User: How does this starting minibinder sit on its target, a TetR-like C-terminal domain-containing protein from Actinomycetes?

Target: MRGYLRGLARFLTRDPAGKVLLALIAEAQHDPDTATSFHQRYLSPRRDQERDMLARAIQAGEVSPSLGPDATLDALVGPIVYRAFTGASIPRGLVDTLVEDLLKPRPD

Starting design: MKEEKKLEKEAKPLVEELIELVDKGPDAVDAIRKVVDRLKKFVEELQERGGDDDEALERLLRFVKRIEKAIDED

The predicted pose of the binder on its target:
């Protein structure tokens, strides 16, 4: 989970393709066809991968989040996307803080 | 109205191609540039014929300029 979130942060802030992604997010707010295509072709498949990652960690007993799966994933991903979209810096420790606060280790 | 519907019909596949290419990640930047160039030429042709009275055309031009800036900054 940490590696995925760190990779996303780098992609959105350092990669030309990531900046194109941010522009597509903005266009989706104005054009319903773009929003539909973006959700179907990009967001939904990525959320499915994120759900699978979280479900495997829960099944392995590595984490026990208190929120539902989608709320947990939104809370992990949302601050990264927000900072990339607004031009704010993404501190290296942000991913660690999010994971530690939201993905608590399961007690015995 | 007719230009707006033509714009939506012809621009939509190019925008969908951009979405697919972004999902492929950093290796797709050259392909993204080609799609952006095609989209830009299409929008410029419509501006020459229809002028600046189409809200959808103006929105699409801003989108193209934003992407062009993002891929040309290096």
């Amino acid at each position: 989970m940490r590696g995925y979130l760190r990779g996303l942060a780098r992609f959105l802030t350092r990669d030309p393709a990531g900046k194109v992604l941010l522009a597509l997010i903005a266009e989706a707010q104005h054009d319903p066809d773009t929003a539909t295509s973006f959700h179907q072709r990009y967001l939904s498949p990525r959320r499915d991968q994120e759900r699978d990652m979280l479900a495997r960690a829960i099944q392995a007993g590595e984490v026990s989040p208190s929120l539902g799966p989608d709320a947990t994933l939104d809370a992990l991903v949302g601050p990264i996307v927000y900072r990339a979209f607004t031009g704010a810096s993404i501190p290296r420790g942000l991913v660690d803080t999010l994971v530690e606060d939201l993905l608590k280790p399961r007690p015995d | 109205m007719k230009e707006e519907k033509k714009l939506e019909k012809e621009a939509k596949p190019l925008v969908e191609e951009l979405i697919e290419l972004v999902d492929k990640g950093p290796d797709a930047v050259d392909a993204i540039r080609k799609v952006v160039d095609r989209l830009k030429k299409f929008v410029e042709e419509l501006q020459e014929r229809g002028g600046d009275d189409d809200e959808a055309l103006e929105r699409l031009l801003r989108f193209v300029k934003r992407i062009e800036k993002a891929i040309d900054e290096d």

Expert: All structures and binding effects here are computed, not measured. On the binder's first helix, Ile19 lies against target Leu24, Ser37, Phe38 and Arg41, and Val22 against target Phe11, Val20, Leu21 and Leu24. Binder Glu16 and Glu20 form salt bridges with target Arg41, as binder Asp23 does with target Arg46. The second helix meets target Pro16 and Ala17, while the third lays Phe63 across target Ala23, Leu24 and Glu27.

User: What happens in the first trial, with E16N and E20D in the binder's first helix?

Expert: The modelled interaction gets stronger, making this the current lead. Binder Asn16 keeps the hydrogen bond to target Ser37 and still touches target Arg41, without the salt bridge. Binder Asp20 retains its bridge to that arginine, and binder Asp23 gains a backbone hydrogen bond with target Arg46. Shorter polar side chains may fit better here, though neither replacement is tested alone.

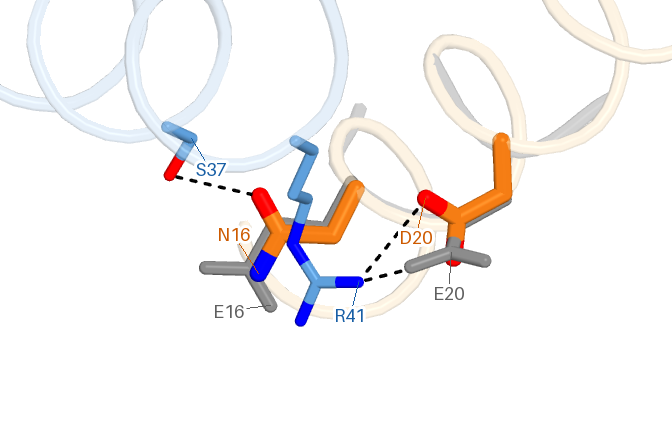
E16N and E20D beside target Ser37 and Arg41, with old side chains gray, new ones orange and target residues blue. The close-ups each come from a single predicted structure, whose polar contacts are dashed; the text counts only contacts that most of the models share.

User: What about K12H, V22F and A70D?

Expert: They are predicted to weaken binding greatly, so the lead stands. Previously, binder Lys12 grazes target Ser37, binder Val22 sits in a hydrophobic patch, and binder Ala70 meets target Lys19. The variant cannot be placed reliably. Crowding by phenylalanine is possible, but there are no new contacts to inspect.

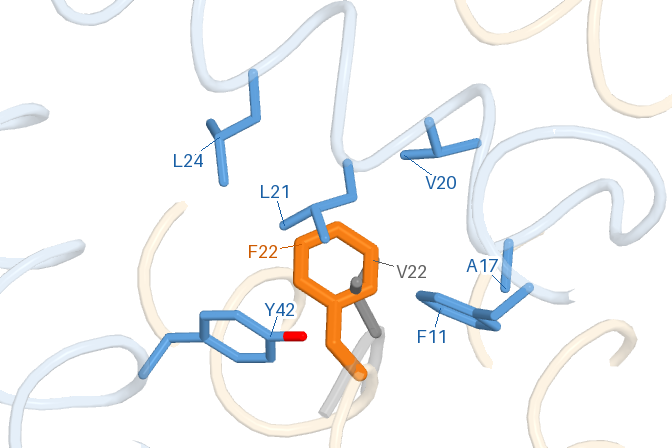
V22F among target Phe11, Val20, Leu21 and Leu24.

User: And E45A, in the second helix?

Expert: Predicted affinity stays about the same, and the replacement is not kept. Neither side chain has a lasting contact with the target.

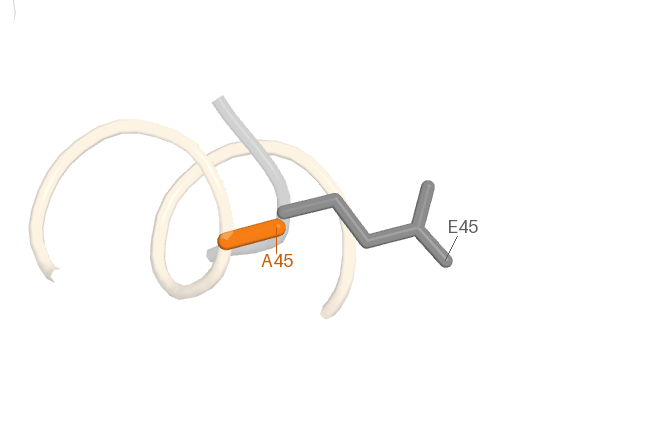
E45A, with no target residue close enough to draw.

User: How do V15A, V22I and P26A fare?

Expert: The modelled interaction gets much weaker, and all are dropped. In the lead, binder Val15 skims target Leu24 and Thr34, binder Val22 occupies its patch, and the binder's loop residue Pro26 rests against target Phe11 and Asp15. No dependable arrangement emerges afterward. The alanines may cost packing and loop rigidity, but no single cause is isolated.

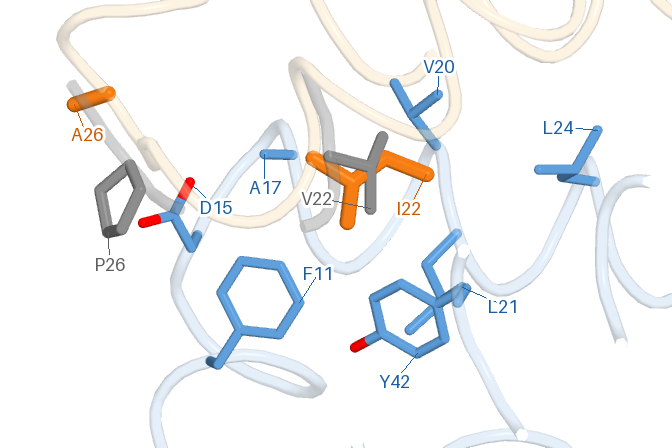
V22I and P26A near target Phe11, Asp15, Val20 and Leu21.

User: What if V22F comes with R59N?

Expert: That pair is expected to reduce affinity, leaving the lead unchanged. Binder Phe22 trades target Phe11 for Tyr42, while binder Asn59 touches target His30 as arginine does. Binder Pro26 loses its contacts and Asp23 its backbone hydrogen bond, suggesting that the ring displaces the end of the first helix.

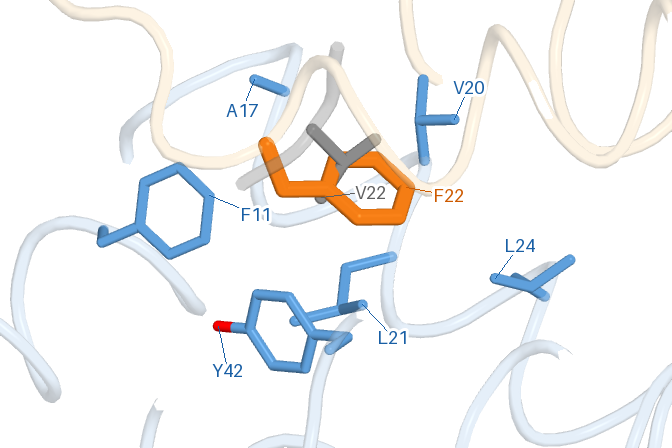
V22F with target Phe11, Val20, Leu21, Leu24 and Tyr42.

User: What do K12Q and A70I do?

Expert: Together they are predicted to strengthen binding, and both are carried forward. Binder Gln12 lies against target Asp33, where lysine only brushes target Ser37. In the third helix, binder Ile70 reaches target Pro16 as well as Lys19. The added packing plausibly outweighs the loss of binder Asp23's backbone hydrogen bond.

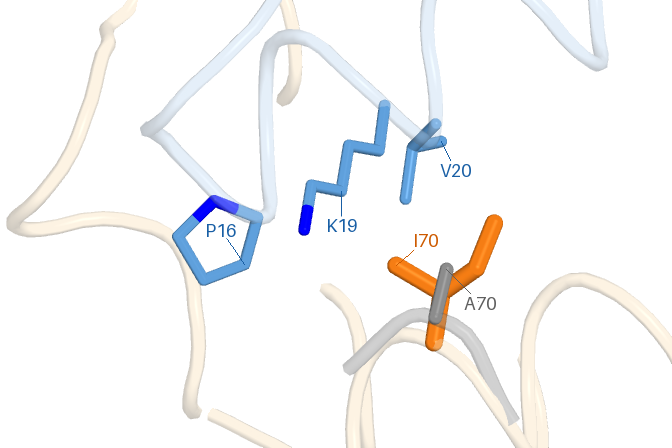
A70I beside target Pro16, Lys19 and Val20.

User: And D74S, at the binder's C-terminus?

Expert: This replacement is expected to enhance affinity and joins the lead. Aspartate hardly reaches target Pro16, whereas serine settles against it. A small, uncharged residue may be easier to accommodate beside that nonpolar ring.

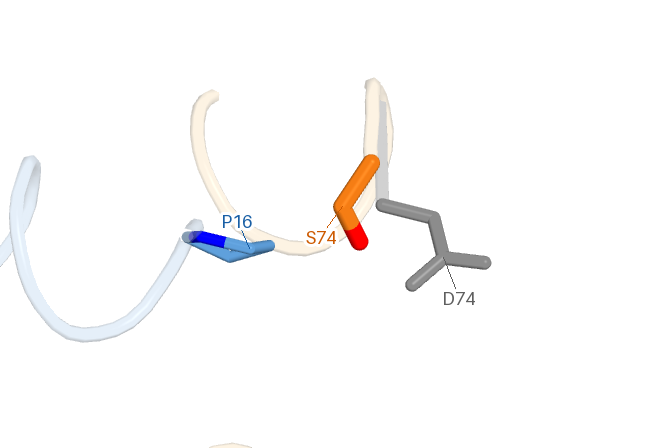
D74S next to target Pro16.

User: How does the trial of I19L, D20Y and V22A go?

Expert: Predicted binding weakens sharply, so the lead holds. There is no trustworthy bound structure to compare. Tyrosine cannot reproduce binder Asp20's salt bridge to target Arg41, alanine offers less surface to target Val20, Leu21 and Leu24, and leucine reshapes the side chain facing target Phe38. Any of these could contribute.

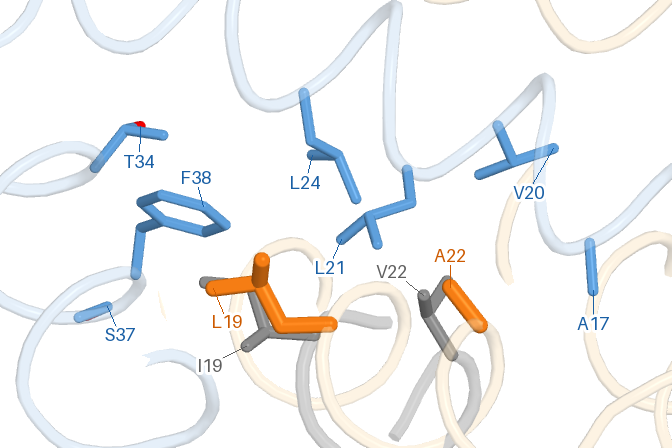
I19L and V22A with target Val20, Leu21, Leu24, Ser37 and Phe38.

User: What about L21A, in the first helix?

Expert: The modelled interaction gets stronger, and this becomes the current lead. Neither side chain steadily touches the target. Elsewhere, target Val20 gains binder Ile32 and loses binder Leu18, while binder Val22 and Pro26 lose target Leu24 and Phe11, respectively. The helices may settle differently, but these contacts do not explain the gain.

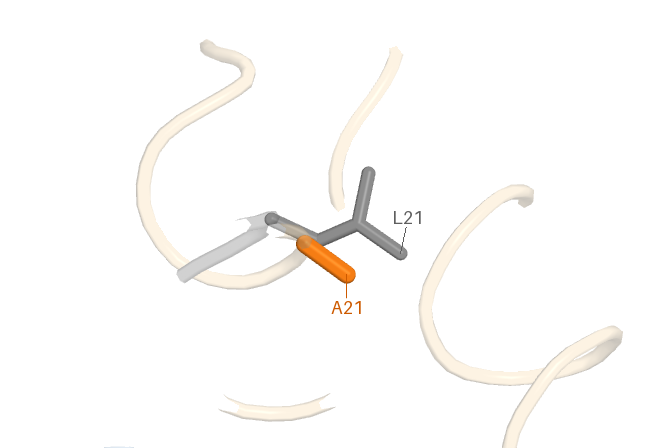
L21A, with no target residue within drawing range.

User: What follows from I70N with S74A?

Expert: The pair is expected to reduce affinity substantially and is discarded. Binder Ile70 covers target Pro16, Lys19 and Val20, but asparagine keeps only the lysine. Binder Ala74 still meets target Pro16. A polar amide probably suits this nonpolar surface poorly, though the alanine may also matter.

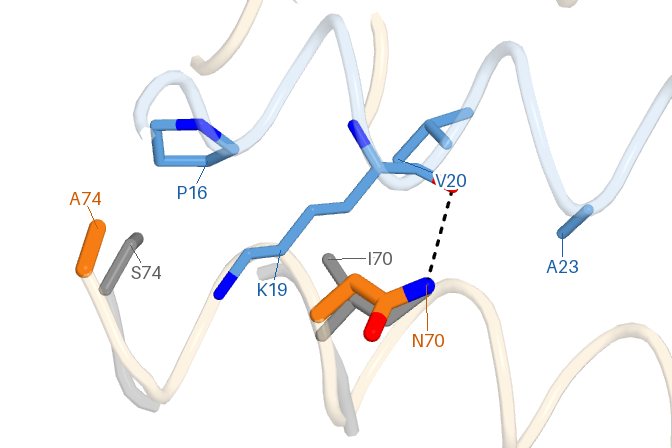
I70N and S74A near target Pro16, Lys19 and Val20.

User: And V35L, in the second helix?

Expert: It is predicted to weaken binding, so valine stays. Neither residue makes a persistent target contact, and binder Val22 even regains target Leu24. The contacts leave the loss unexplained.

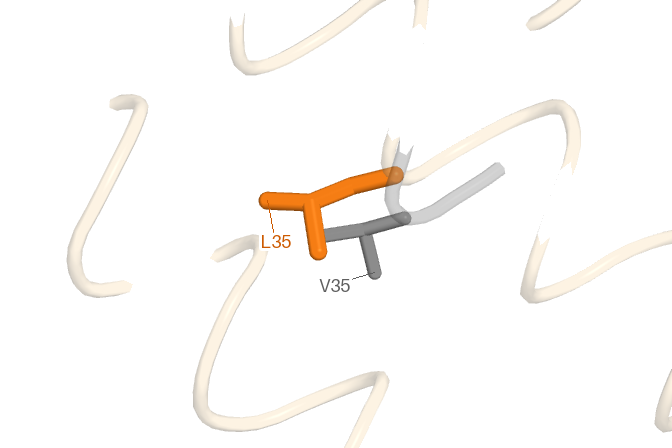
V35L, with no target residue near enough to show.

User: What does K41A do in that helix?

Expert: The modelled interaction is essentially unchanged, and the lead keeps lysine. Neither side chain engages the target, so this charge seems to matter little.

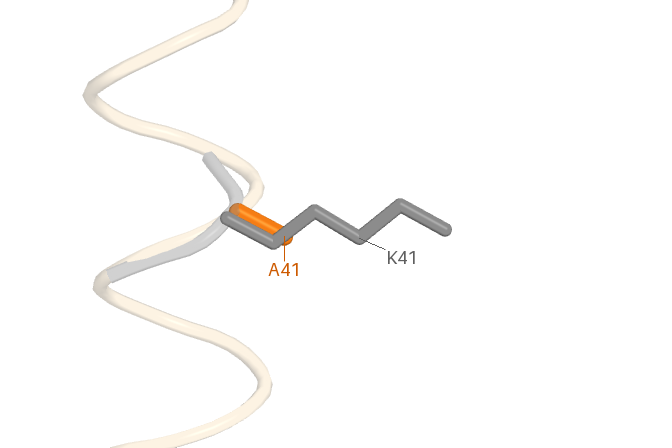
K41A, with the target too distant to draw.

User: How about E8V, V22I and I67V?

Expert: This set is expected to enhance affinity and gives the current lead. Binder Ile22 keeps target Val20 and Leu21 and adds Phe11. Binder Val67 meets target Val20 just as isoleucine does, and binder position 8 has no steady contact either way. Isoleucine's extra carbon may fill the patch better, but V22I also appears in the much weaker predicted combination with V15A and P26A, so it cannot take the credit alone.

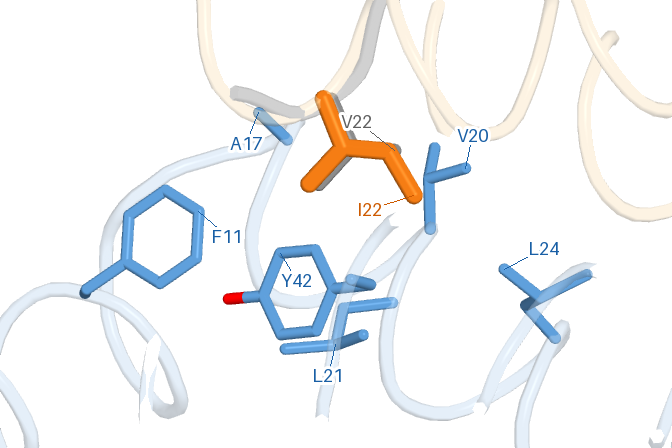
V22I among target Phe11, Val20, Leu21 and Leu24.

User: What happens with L60S and F63Y, in the third helix?

Expert: The modelled interaction gets far weaker, and neither is kept. Binder Tyr63 preserves phenylalanine's contacts with target Ala23, Leu24 and Glu27. Binder Ser60 loses leucine's faint touch on that glutamate, and a salt bridge from binder Lys9 to target Asp33 disappears. Burying a hydroxyl or loosening the helix bundle could be costly, but the contacts hardly account for so large a drop.

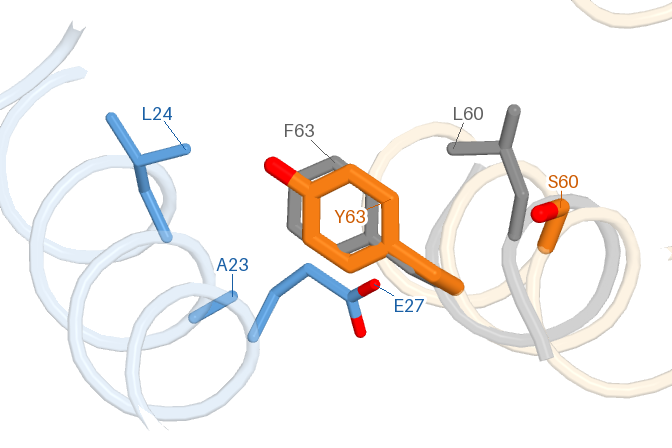
F63Y and L60S beside target Ala23, Leu24 and Glu27.

User: And I70A by itself?

Expert: Returning to alanine is predicted to weaken binding, so isoleucine remains. Binder Ala70 retains target Lys19 but loses Pro16 and Val20, and binder Lys9, Arg59 and Ile71 also lose contacts. This isolates position 70 and, consistent with the asparagine variant, suggests that hydrophobic reach matters there.

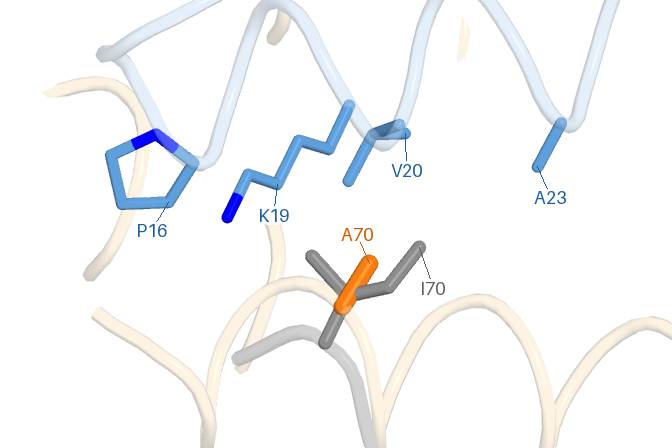
I70A near target Pro16, Lys19 and Val20.

User: What comes of V15S and R59T?

Expert: Expected affinity falls, and the lead is retained. Binder Ser15 gives up valine's light contact with target Thr34. Binder Arg59 lies against target His30, whereas threonine only grazes it and target Glu27. Binder Ile70 also loses target Pro16. Reduced packing may be responsible, with either replacement contributing.

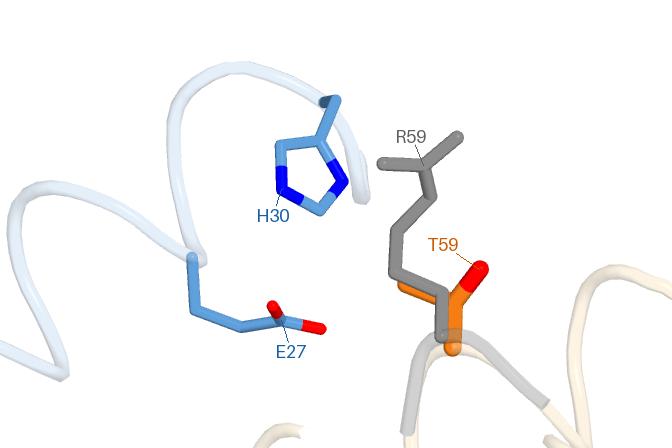
R59T beside target Glu27 and His30.

User: How do I19L and I22F compare with the lead?

Expert: They are predicted to weaken binding and are left out. Binder Leu19 keeps isoleucine's contacts and adds target Arg41, while binder Phe22 adds target Ala17, Leu24 and Tyr42. Binder Asp23, however, loses that tyrosine. Touching more residues need not mean fitting better, and the ring may be too bulky.

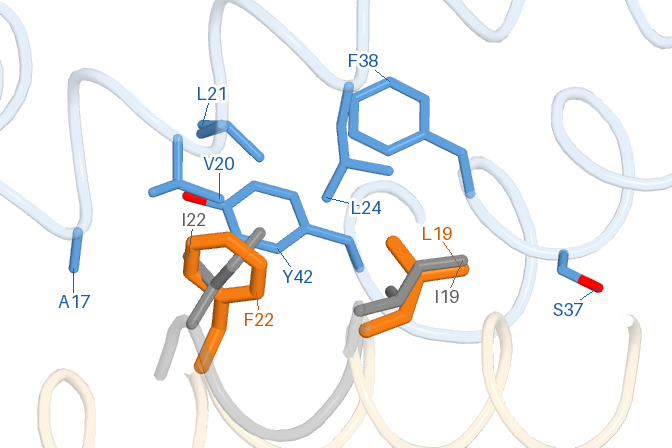
I22F and I19L with target Val20, Leu21, Leu24, Phe38 and Tyr42.

User: What about I19K, A28R and F63W?

Expert: They are expected to reduce affinity greatly, so the lead stays. Beforehand, binder Ile19 and Phe63 both touch target Leu24, and binder Ala28 just brushes target Ala17. Afterward, the binder's placement is uncertain. New charges near nonpolar surface and a larger ring are plausible, inseparable causes.

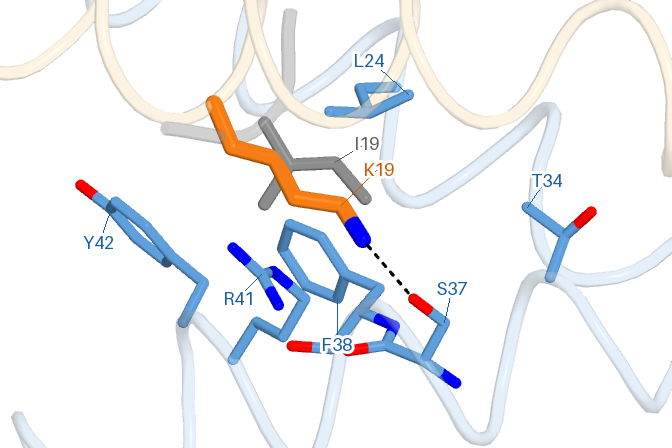
I19K near target Leu24, Ser37, Phe38 and Arg41.

User: Which design is best overall, and what does this target want from a binder?

Expert: The best carries E8V, K12Q, E16N, E20D, L21A, V22I, I67V, A70I and D74S. Its interface is confidently modelled, and its predicted binding is far stronger than the starting design's.

Final design: MKEEKKLVKEAQPLVNELIDAIDKGPDAVDAIRKVVDRLKKFVEELQERGGDDDEALERLLRFVKRVEKIIDES

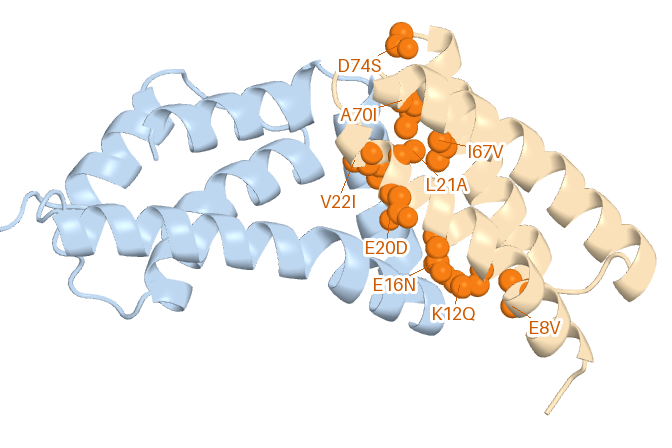
The final complex, with the target pale blue, the binder pale orange and side chains that differ from the start as orange spheres.

The predictions favor a hydrophobic center of branched, medium-sized side chains: binder Ile19 against target Leu24 and Phe38, binder Ile22 against target Phe11, Val20 and Leu21, and binder Ile70 across target Pro16, Lys19 and Val20. Binder Ile32, Val67 and Ile71 also surround target Val20, while binder Phe63 covers target Ala23 and Leu24.

At the rim, they favor polar partners: binder Gln12 and Asn16 hydrogen bonding to target Ser37, and binder Lys9, Asp20 and Asp23 pairing with target Asp33, Arg41 and Arg46, respectively. Single replacements directly support binder Ile70, a small neutral Ser74 and, away from the interface, Ala21 and Val35 over leucine.

The predictions argue against shrinking binder position 70 to alanine. On the less certain evidence of combined replacements, they also disfavor a polar residue there, phenylalanine or alanine at 22, leucine or lysine at 19, smaller residues at 15 and 59, and tyrosine or tryptophan at 63.